This site poses a problem of mixed chemistry: a binder has to cover exposed leucine and tyrosine side chains while accommodating the charges and backbone polar groups between them. The target was the antitoxin SocA-like Panacea domain-containing protein from Alphaproteobacteria, and the binder was a helical minibinder of 93 residues. Structures and binding effects alike were computed, not measured.

Target sequence: MTASASESVFDVAEWFLDTALNDGEYLQPMKMQYLMFLAQGYYAALTKGQRLIPSVFIATARGPVEPNSYKIYASARPLISRTPFNRTVSAFLQTVWRKYGSYSADYLGRLIAAHAPYAEAFAQGENTEISLALMTEFYTQGKNTPATPNAASFTATHVMRSQSGKTVAVKKWIPSVKKKA

Starting binder: DDDDDENSEEELIKLLKEISKYLKKIAEAKKNGEDAETIMKYEFKVEFAVRKFKKRAGKNKSLIKFAKYYLRILFKKFKIDEQFLQLALRVLD

A model of the two together, with the target as the first chain:
Amino acid sequence: MTASASESVFDVAEWFLDTALNDGEYLQPMKMQYLMFLAQGYYAALTKGQRLIPSVFIATARGPVEPNSYKIYASARPLISRTPFNRTVSAFLQTVWRKYGSYSADYLGRLIAAHAPYAEAFAQGENTEISLALMTEFYTQGKNTPATPNAASFTATHVMRSQSGKTVAVKKWIPSVKKKA
Amino acid sequence: DDDDDENSEEELIKLLKEISKYLKKIAEAKKNGEDAETIMKYEFKVEFAVRKFKKRAGKNKSLIKFAKYYLRILFKKFKIDEQFLQLALRVLD
């Protein structure tokens, strides 16, 4: 069982759709995926390995994709009800939107293509799962972290609640390295 | 000089016209075999206009009831799928 801050990827996807709609923006399907991937990575960094989204991203030629949500939103606007987030998760998602929401899908795709978690997974083969552990390590580096005024507060609060309710287990993905030059 | 009620009604009528415009564009795009992204952009325009209508109508139950009736008529006229109708109606809830 995987503990996560949201019950469904669709709660996070609908949050970004609502937020973009309120700003008068058509949210492109791949931009949604890029924003959710960045949210997953920075959330893991802030919480020392906790999931925001109870799913995985795979490395595709177009960038990271969460397959369940992409399958649906790539060609339709589904009728899905969103479960509201608590204040902590909502504030975190607002921070992600403030930092990245104004960028184009194309810019975000190029940005993420240079990030080690995606790049290393894609190098292993198309549709390789992007390691949450590598996302945690990479996005902890600070320079790419969303402007969050109290990252220690987010980390301490979330970790304590998770530990009191559930043991968090994060399995590192370790790529096979037996390759010729 | 301008009545607030008249300006409010004018904007609400403008939003209803915008909804009708993009519902027609959805119907035309489907008939012409245009791609899903084009249709989704028009659906976004409809949802955005319905959301603005809801915001401006506020708690006025008569306006909301009329808007729901208007949507049902237009969706039927343009043969827009039931799932999108229910999504648009939910915005008015």

Binder helix 2 initially lay across target L21, G24 to Y26 and A74 to R77, while helix 4 met target R77 to S81. Each step put mutations into the best binder so far, the baseline, and was compared with it.

## Step 1: positions 37 and 51

In our calculations, E37->L with R51->Y was predicted to weaken binding greatly. In helix 2, E37 had rested on target Y26, while R51 had paired with target D18, touched L21 and hydrogen-bonded to N22. Tyrosine could not supply that salt bridge, but no reliable complex emerged to reveal the cause.

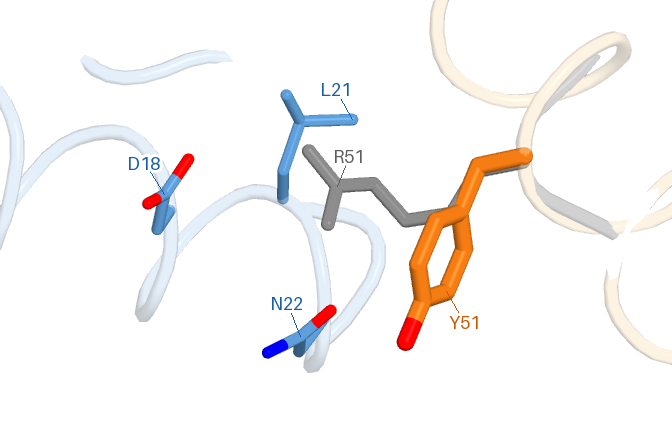
R51->Y overlaid on the baseline pose near target D18, L21 and N22, with the old side chain gray, the new one orange and target residues blue. The close-ups each come from a single predicted structure, whose polar contacts are dashed; the text goes by what most predictions agree on, which may be fewer bonds.

## Step 2: positions 40, 43 and 44

Together, M40->F, E43->P and F44->Y pushed predicted binding far downward. M40 and F44 had flanked target Y26, and E43 had grazed target R77. Proline may have disrupted helix 2, or the larger side chains may have fitted poorly; the placement was too uncertain to tell.

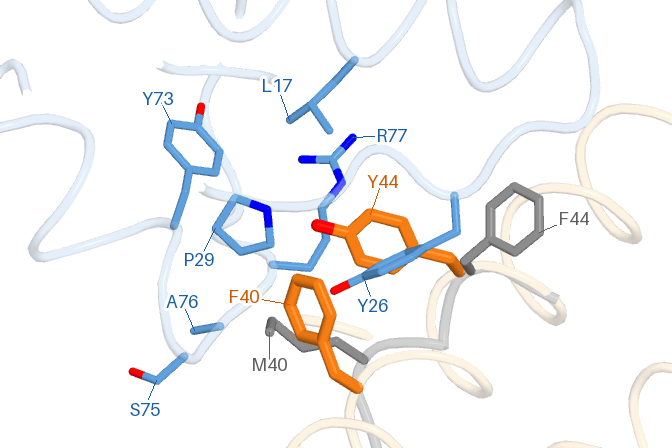
M40->F and F44->Y overlaid on the baseline pose around target Y26, Y73 and S75.

## Step 3: positions 36, 87 and 90

With A36->E, L87->M and R90->K, modelled binding came out much weaker, with no dependable pose. A36 had sat against target S75. In helix 4, L87 had covered target R77 and L79, and R90 had hydrogen-bonded to target S81 and the I80 backbone, which a shorter lysine might not reach.

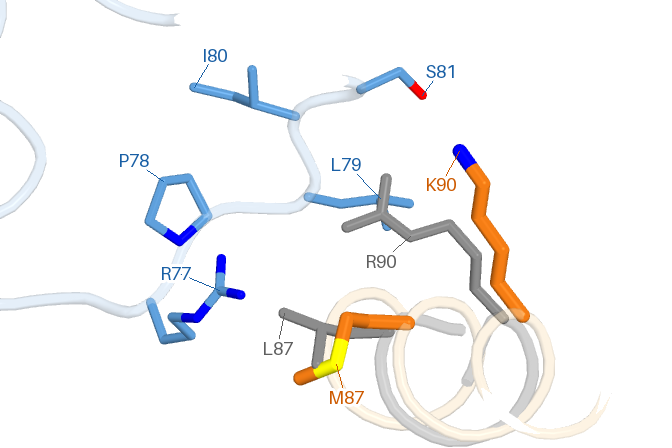
L87->M and R90->K overlaid on the baseline pose beside target R77 to S81.

## Step 4: positions 37, 40 and 48

The variant carrying E37->D, M40->N and F48->L was predicted to associate about as readily as the baseline. D37 hydrogen-bonded to target Y26, and N40 traded methionine's broad packing for a hydrogen bond to the target S75 backbone. L48 kept target G24 but lost L21. Gains and losses may have cancelled.

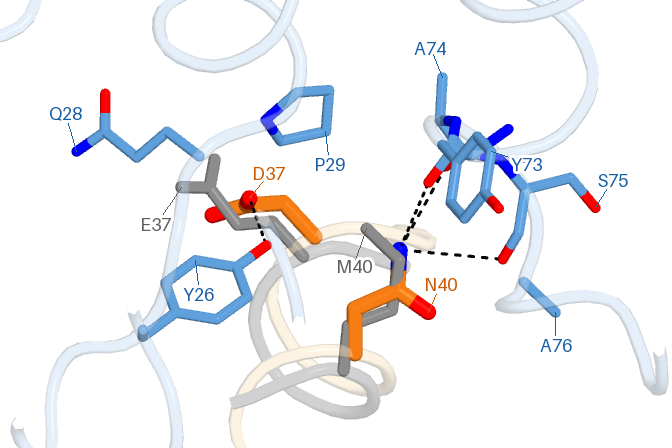
E37->D and M40->N near target Y26, A74 and S75.

## Step 5: positions 40 and 41

For M40->N with K41->R, we expected stronger binding, and this became the baseline. In a shifted pose, N40 again bonded to the target S75 backbone while touching Y26, and R41 leaned on Y26 as lysine had. Binder Q86 gained contact with target L79. An amide plausibly suited the exposed backbone, though neither mutation was tested alone.

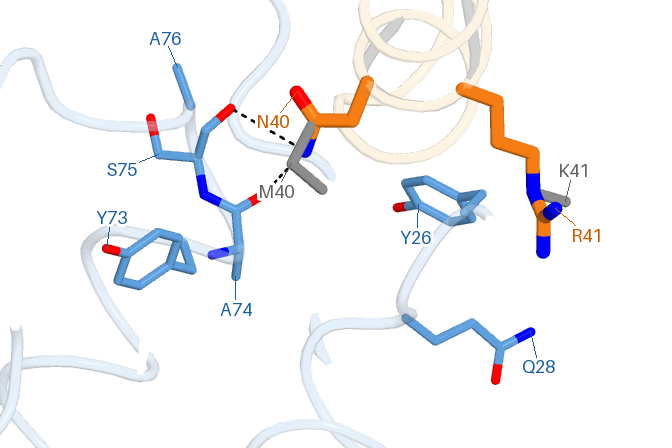
M40->N and K41->R near target Y26 and S75, with the old binder overlaid on the new pose.

## Step 6: positions 35, 44 and 87

Making D35->T, F44->Y and L87->F would, by prediction, severely compromise binding. D35, in a loop, had no lasting contact. F44 had lain over target L21 and G24 to Y26, and L87 over target R77 and L79. An added hydroxyl or ring might have crowded these surfaces, but the model settled on no trustworthy arrangement.

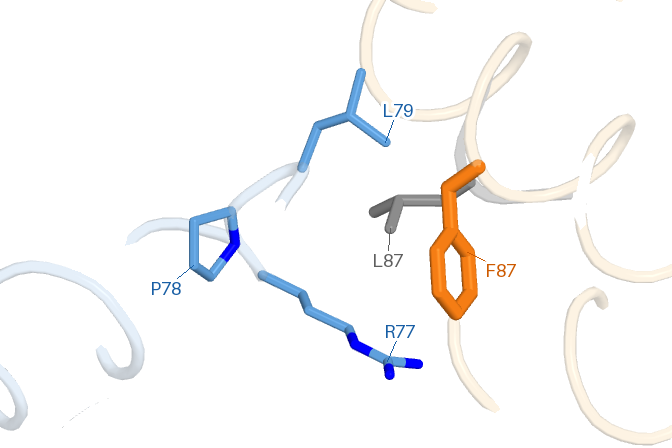
L87->F overlaid on the baseline pose beside target R77, P78 and L79.

## Step 7: positions 37, 66 and 90

In our calculations, E37->A, F66->G and R90->K were together predicted to weaken binding sharply, leaving the pose unresolved. E37 had touched target Y26, and R90 had bonded to the target I80 backbone. F66 lay off the interface, but glycine there could have destabilized helix 3.

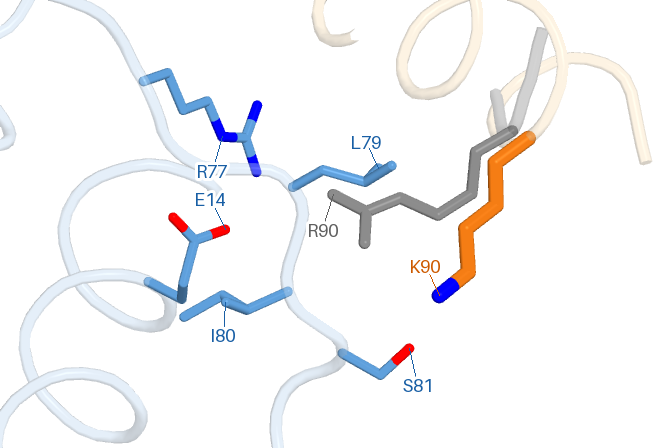
R90->K overlaid on the baseline pose near target E14, I80 and S81.

## Step 8: positions 35, 51 and 87

Combining D35->G, R51->K and L87->A drove computed binding steeply downward. The pose shifted, and G35 stayed clear of the target. K51 kept target L21 and N22 but lost the D18 salt bridge, while A87 only brushed target L79. Hydrogen bonds from binder N40 and Q83 to the target backbone also disappeared. Alanine was probably too small to support helix 4.

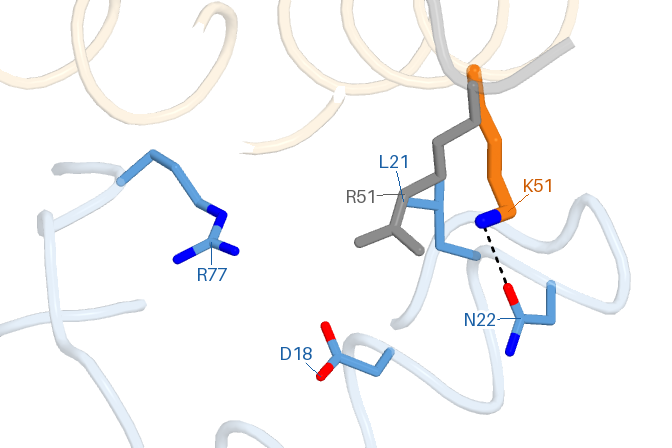
R51->K among target D18, L21, N22 and R77.

## Step 9: positions 70, 77 and 87

With Y70->V, K77->E and L87->E, predicted binding came out far weaker, and the placement was unreliable. Binder Y70 and K77, in helix 3, had no persistent target contacts. Glutamate at 87 put a charge where leucine had covered target L79, a likely cost despite target R77 nearby.

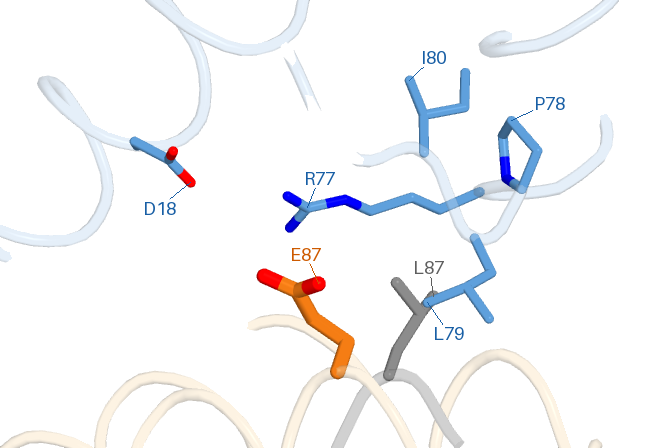
L87->E near target D18, R77 and L79.

## Step 10: positions 16, 27 and 87

The L16->N, A27->G and L87->M variant was predicted to associate far less readily, with no credible pose. Binder L16 and A27 lay in helix 1, off the interface, so their replacements may have loosened the fold. The effect of flexible methionine against target R77 and L79 remained unseparated.

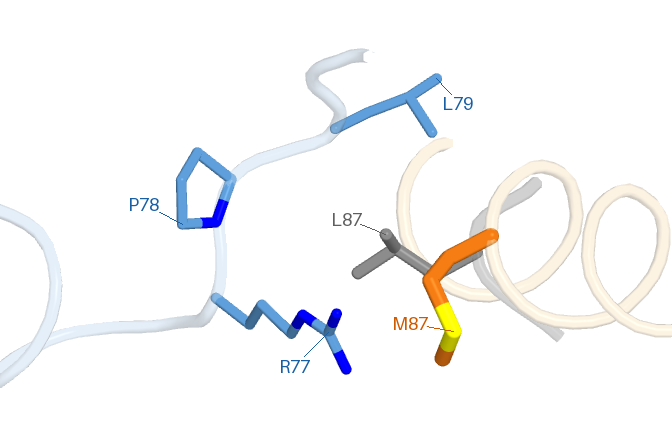
L87->M beside target R77, P78 and L79.

## Step 11: positions 31 and 44

For K31->D with F44->M, we expected much weaker binding. No convincing complex formed in the model. K31, in helix 1, had made no regular contact, so suspicion fell on losing the flat F44 ring over target L21 and G24 to Y26.

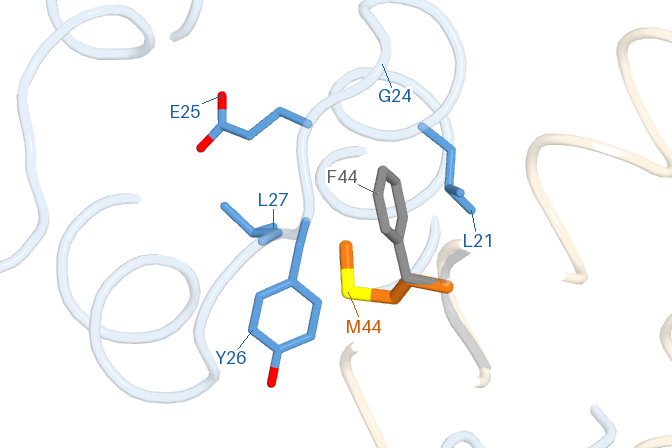
F44->M overlaid on the baseline pose by target L21, G24 and Y26.

## Step 12: positions 43, 65 and 93

Making E43->K, K65->N and D93->N would, by prediction, improve binding, and all were carried forward. K43 just reached target A76, while N65 in helix 3 and terminal N93 stayed out of contact. As the pose shifted, F48 gained target L21, and R51 lost both its salt bridge to target D18 and its proximity to positively charged R77. These contacts did not clearly explain the gain.

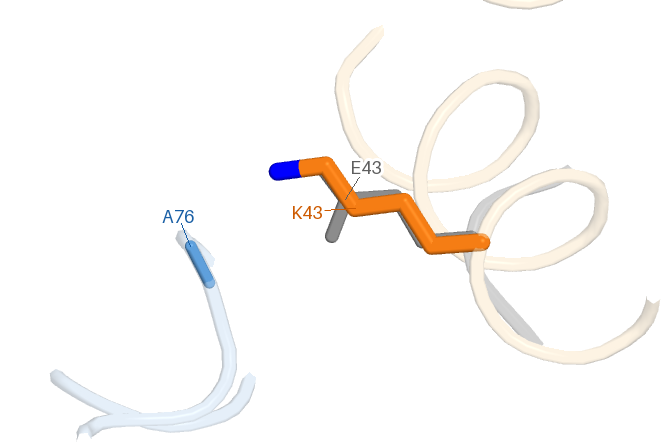
E43->K beside target A76.

## Step 13: positions 44 and 55

In our calculations, F44->L with K55->Q was predicted to weaken binding greatly, without a reliable pose. K55, further along helix 2, had not engaged the target. Leucine retained hydrophobicity at 44 but perhaps could not span target L21 to Y26 as the ring had.

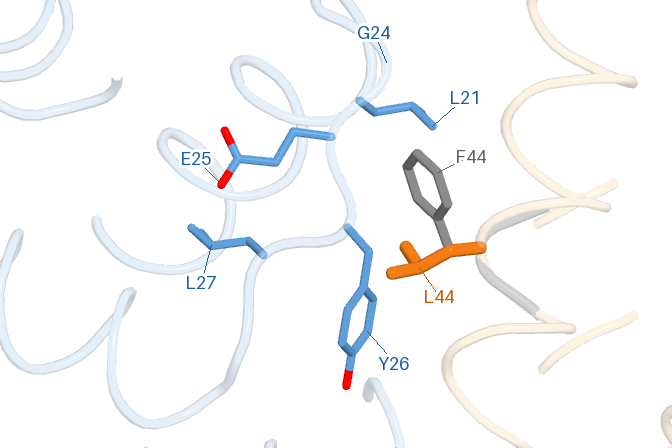
F44->L overlaid on the baseline pose by target L21, G24 and Y26.

## Step 14: positions 40 and 47

Together, N40->H and E47->I sent predicted binding far downward. The pair removed the amide bonded to the target S75 backbone and the carboxylate paired with target R77. Either loss could have mattered, and the pose was too uncertain to distinguish them.

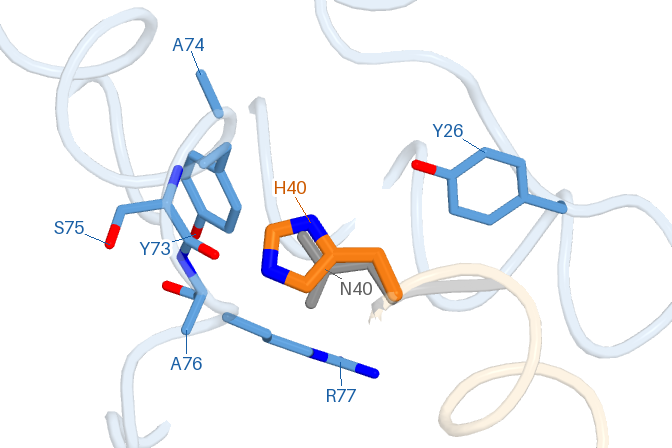
N40->H overlaid on the baseline pose near target Y26, S75 and A76.

## Step 15: positions 47 and 90

With E47->V and R90->T, modelled binding came out much weaker and the placement doubtful. In this baseline, E47 had paired with target R77, while R90 had paired with target E14 and bonded to the I80 backbone. Short, neutral side chains could restore neither salt bridge.

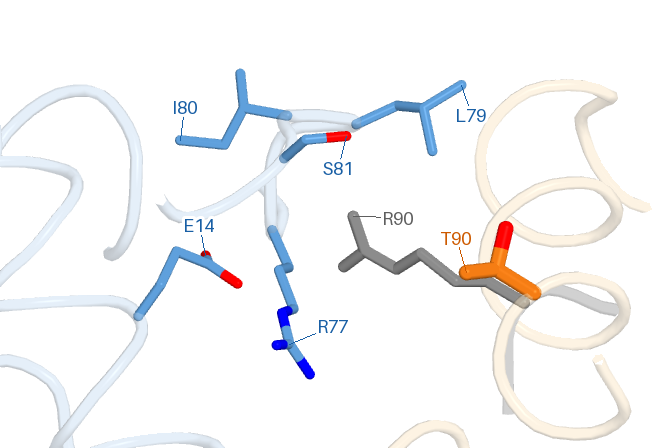
R90->T overlaid on the baseline pose near target E14, R77 and I80.

## Step 16: positions 41, 43 and 48

The R41->K, K43->E and F48->L variant was predicted to associate far less readily. K41 still touched target Y26, but E43 left target A76, and L48 kept target G24 while losing L21. Binder E47 approached target D18, possibly a repulsive pairing, although R51 regained its salt bridge there. These modest changes hardly explained so large a drop.

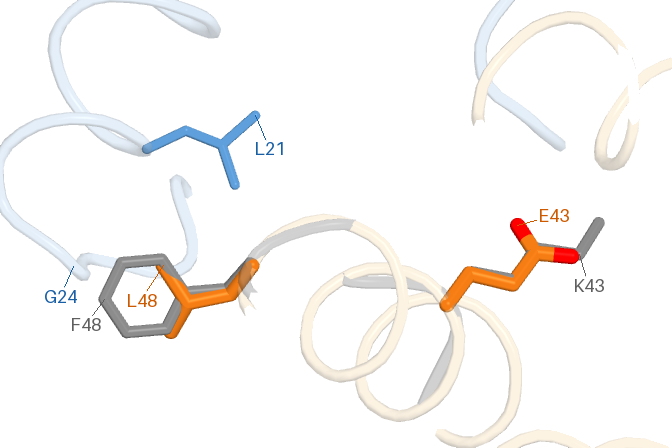
F48->L and K43->E, with target L21 and G24 drawn and the old binder overlaid on the new pose.

## Step 17: positions 48, 51 and 87

For F48->L, R51->Q and L87->I, we expected stronger binding, and the variant became the baseline. This time L48 contacted both target L21 and G24. Neutral Q51 preserved the L21 contact and N22 hydrogen bond, I87 still covered target R77 and L79, and binder E47 gained target L21. A closer fit around L21 may have helped, but no mutation could be credited individually.

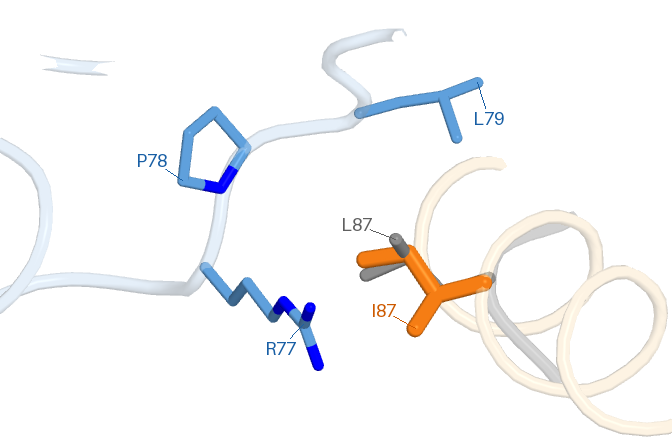
L87->I beside target R77, P78 and L79.

## Step 18: positions 26 and 51

Making I26->V and Q51->R would, by prediction, leave binding about the same, so the baseline stayed. Binder position 26, in helix 1, remained off the interface. R51 touched target L21 and bonded to N22 just as glutamine had, suggesting that charge mattered little here.

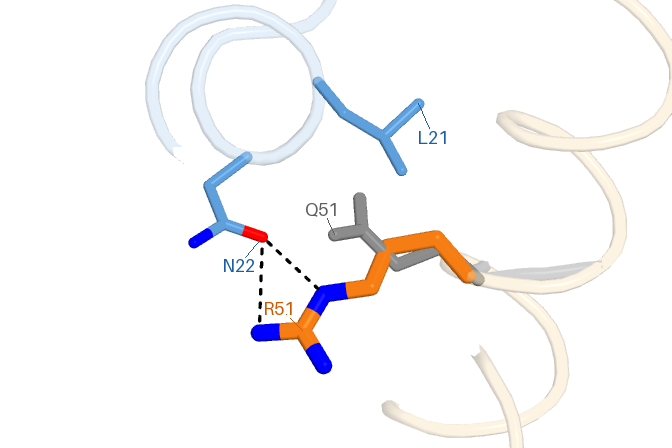
Q51->R beside target L21 and N22.

## The resulting binder

The best design came from step 17 and carried M40->N, K41->R, E43->K, F48->L, R51->Q, K65->N, L87->I and D93->N. It had a confidently modelled interface and was predicted to bind far better than the starting binder.

Final binder: DDDDDENSEEELIKLLKEISKYLKKIAEAKKNGEDAETINRYKFKVELAVQKFKKRAGKNKSLINFAKYYLRILFKKFKIDEQFLQIALRVLN

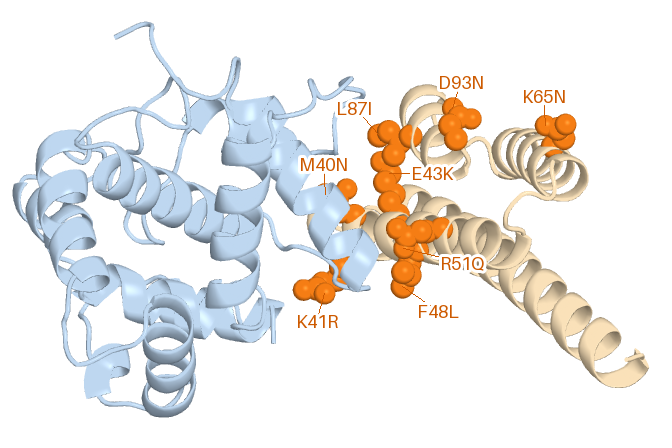
The final complex, with the target pale blue, the binder pale orange and side chains that differ from the start as orange spheres.

## What this target wants

On binder helix 2, the predictions favored phenylalanine at 44 over target L21 and G24 to Y26, with E37 and R41 against Y26. They also favored asparagine at 40 for the target S75 backbone and glutamate at 47 opposite target R77. Position 48 suited a hydrophobic side chain reaching target L21, and 51 suited glutamine or arginine bonding to target N22; a salt bridge to D18 appeared dispensable.

On helix 4, they favored isoleucine or leucine at 87 against target R77 and L79, supported by Q83 and Q86, and arginine at 90 bonding to the target I80 backbone.

Since mutations always came in groups, the warnings are inferences. The predictions argued against replacing F44, E47 or R90, against small, charged, aromatic or methionine side chains at 87, and against proline or glycine within the helices.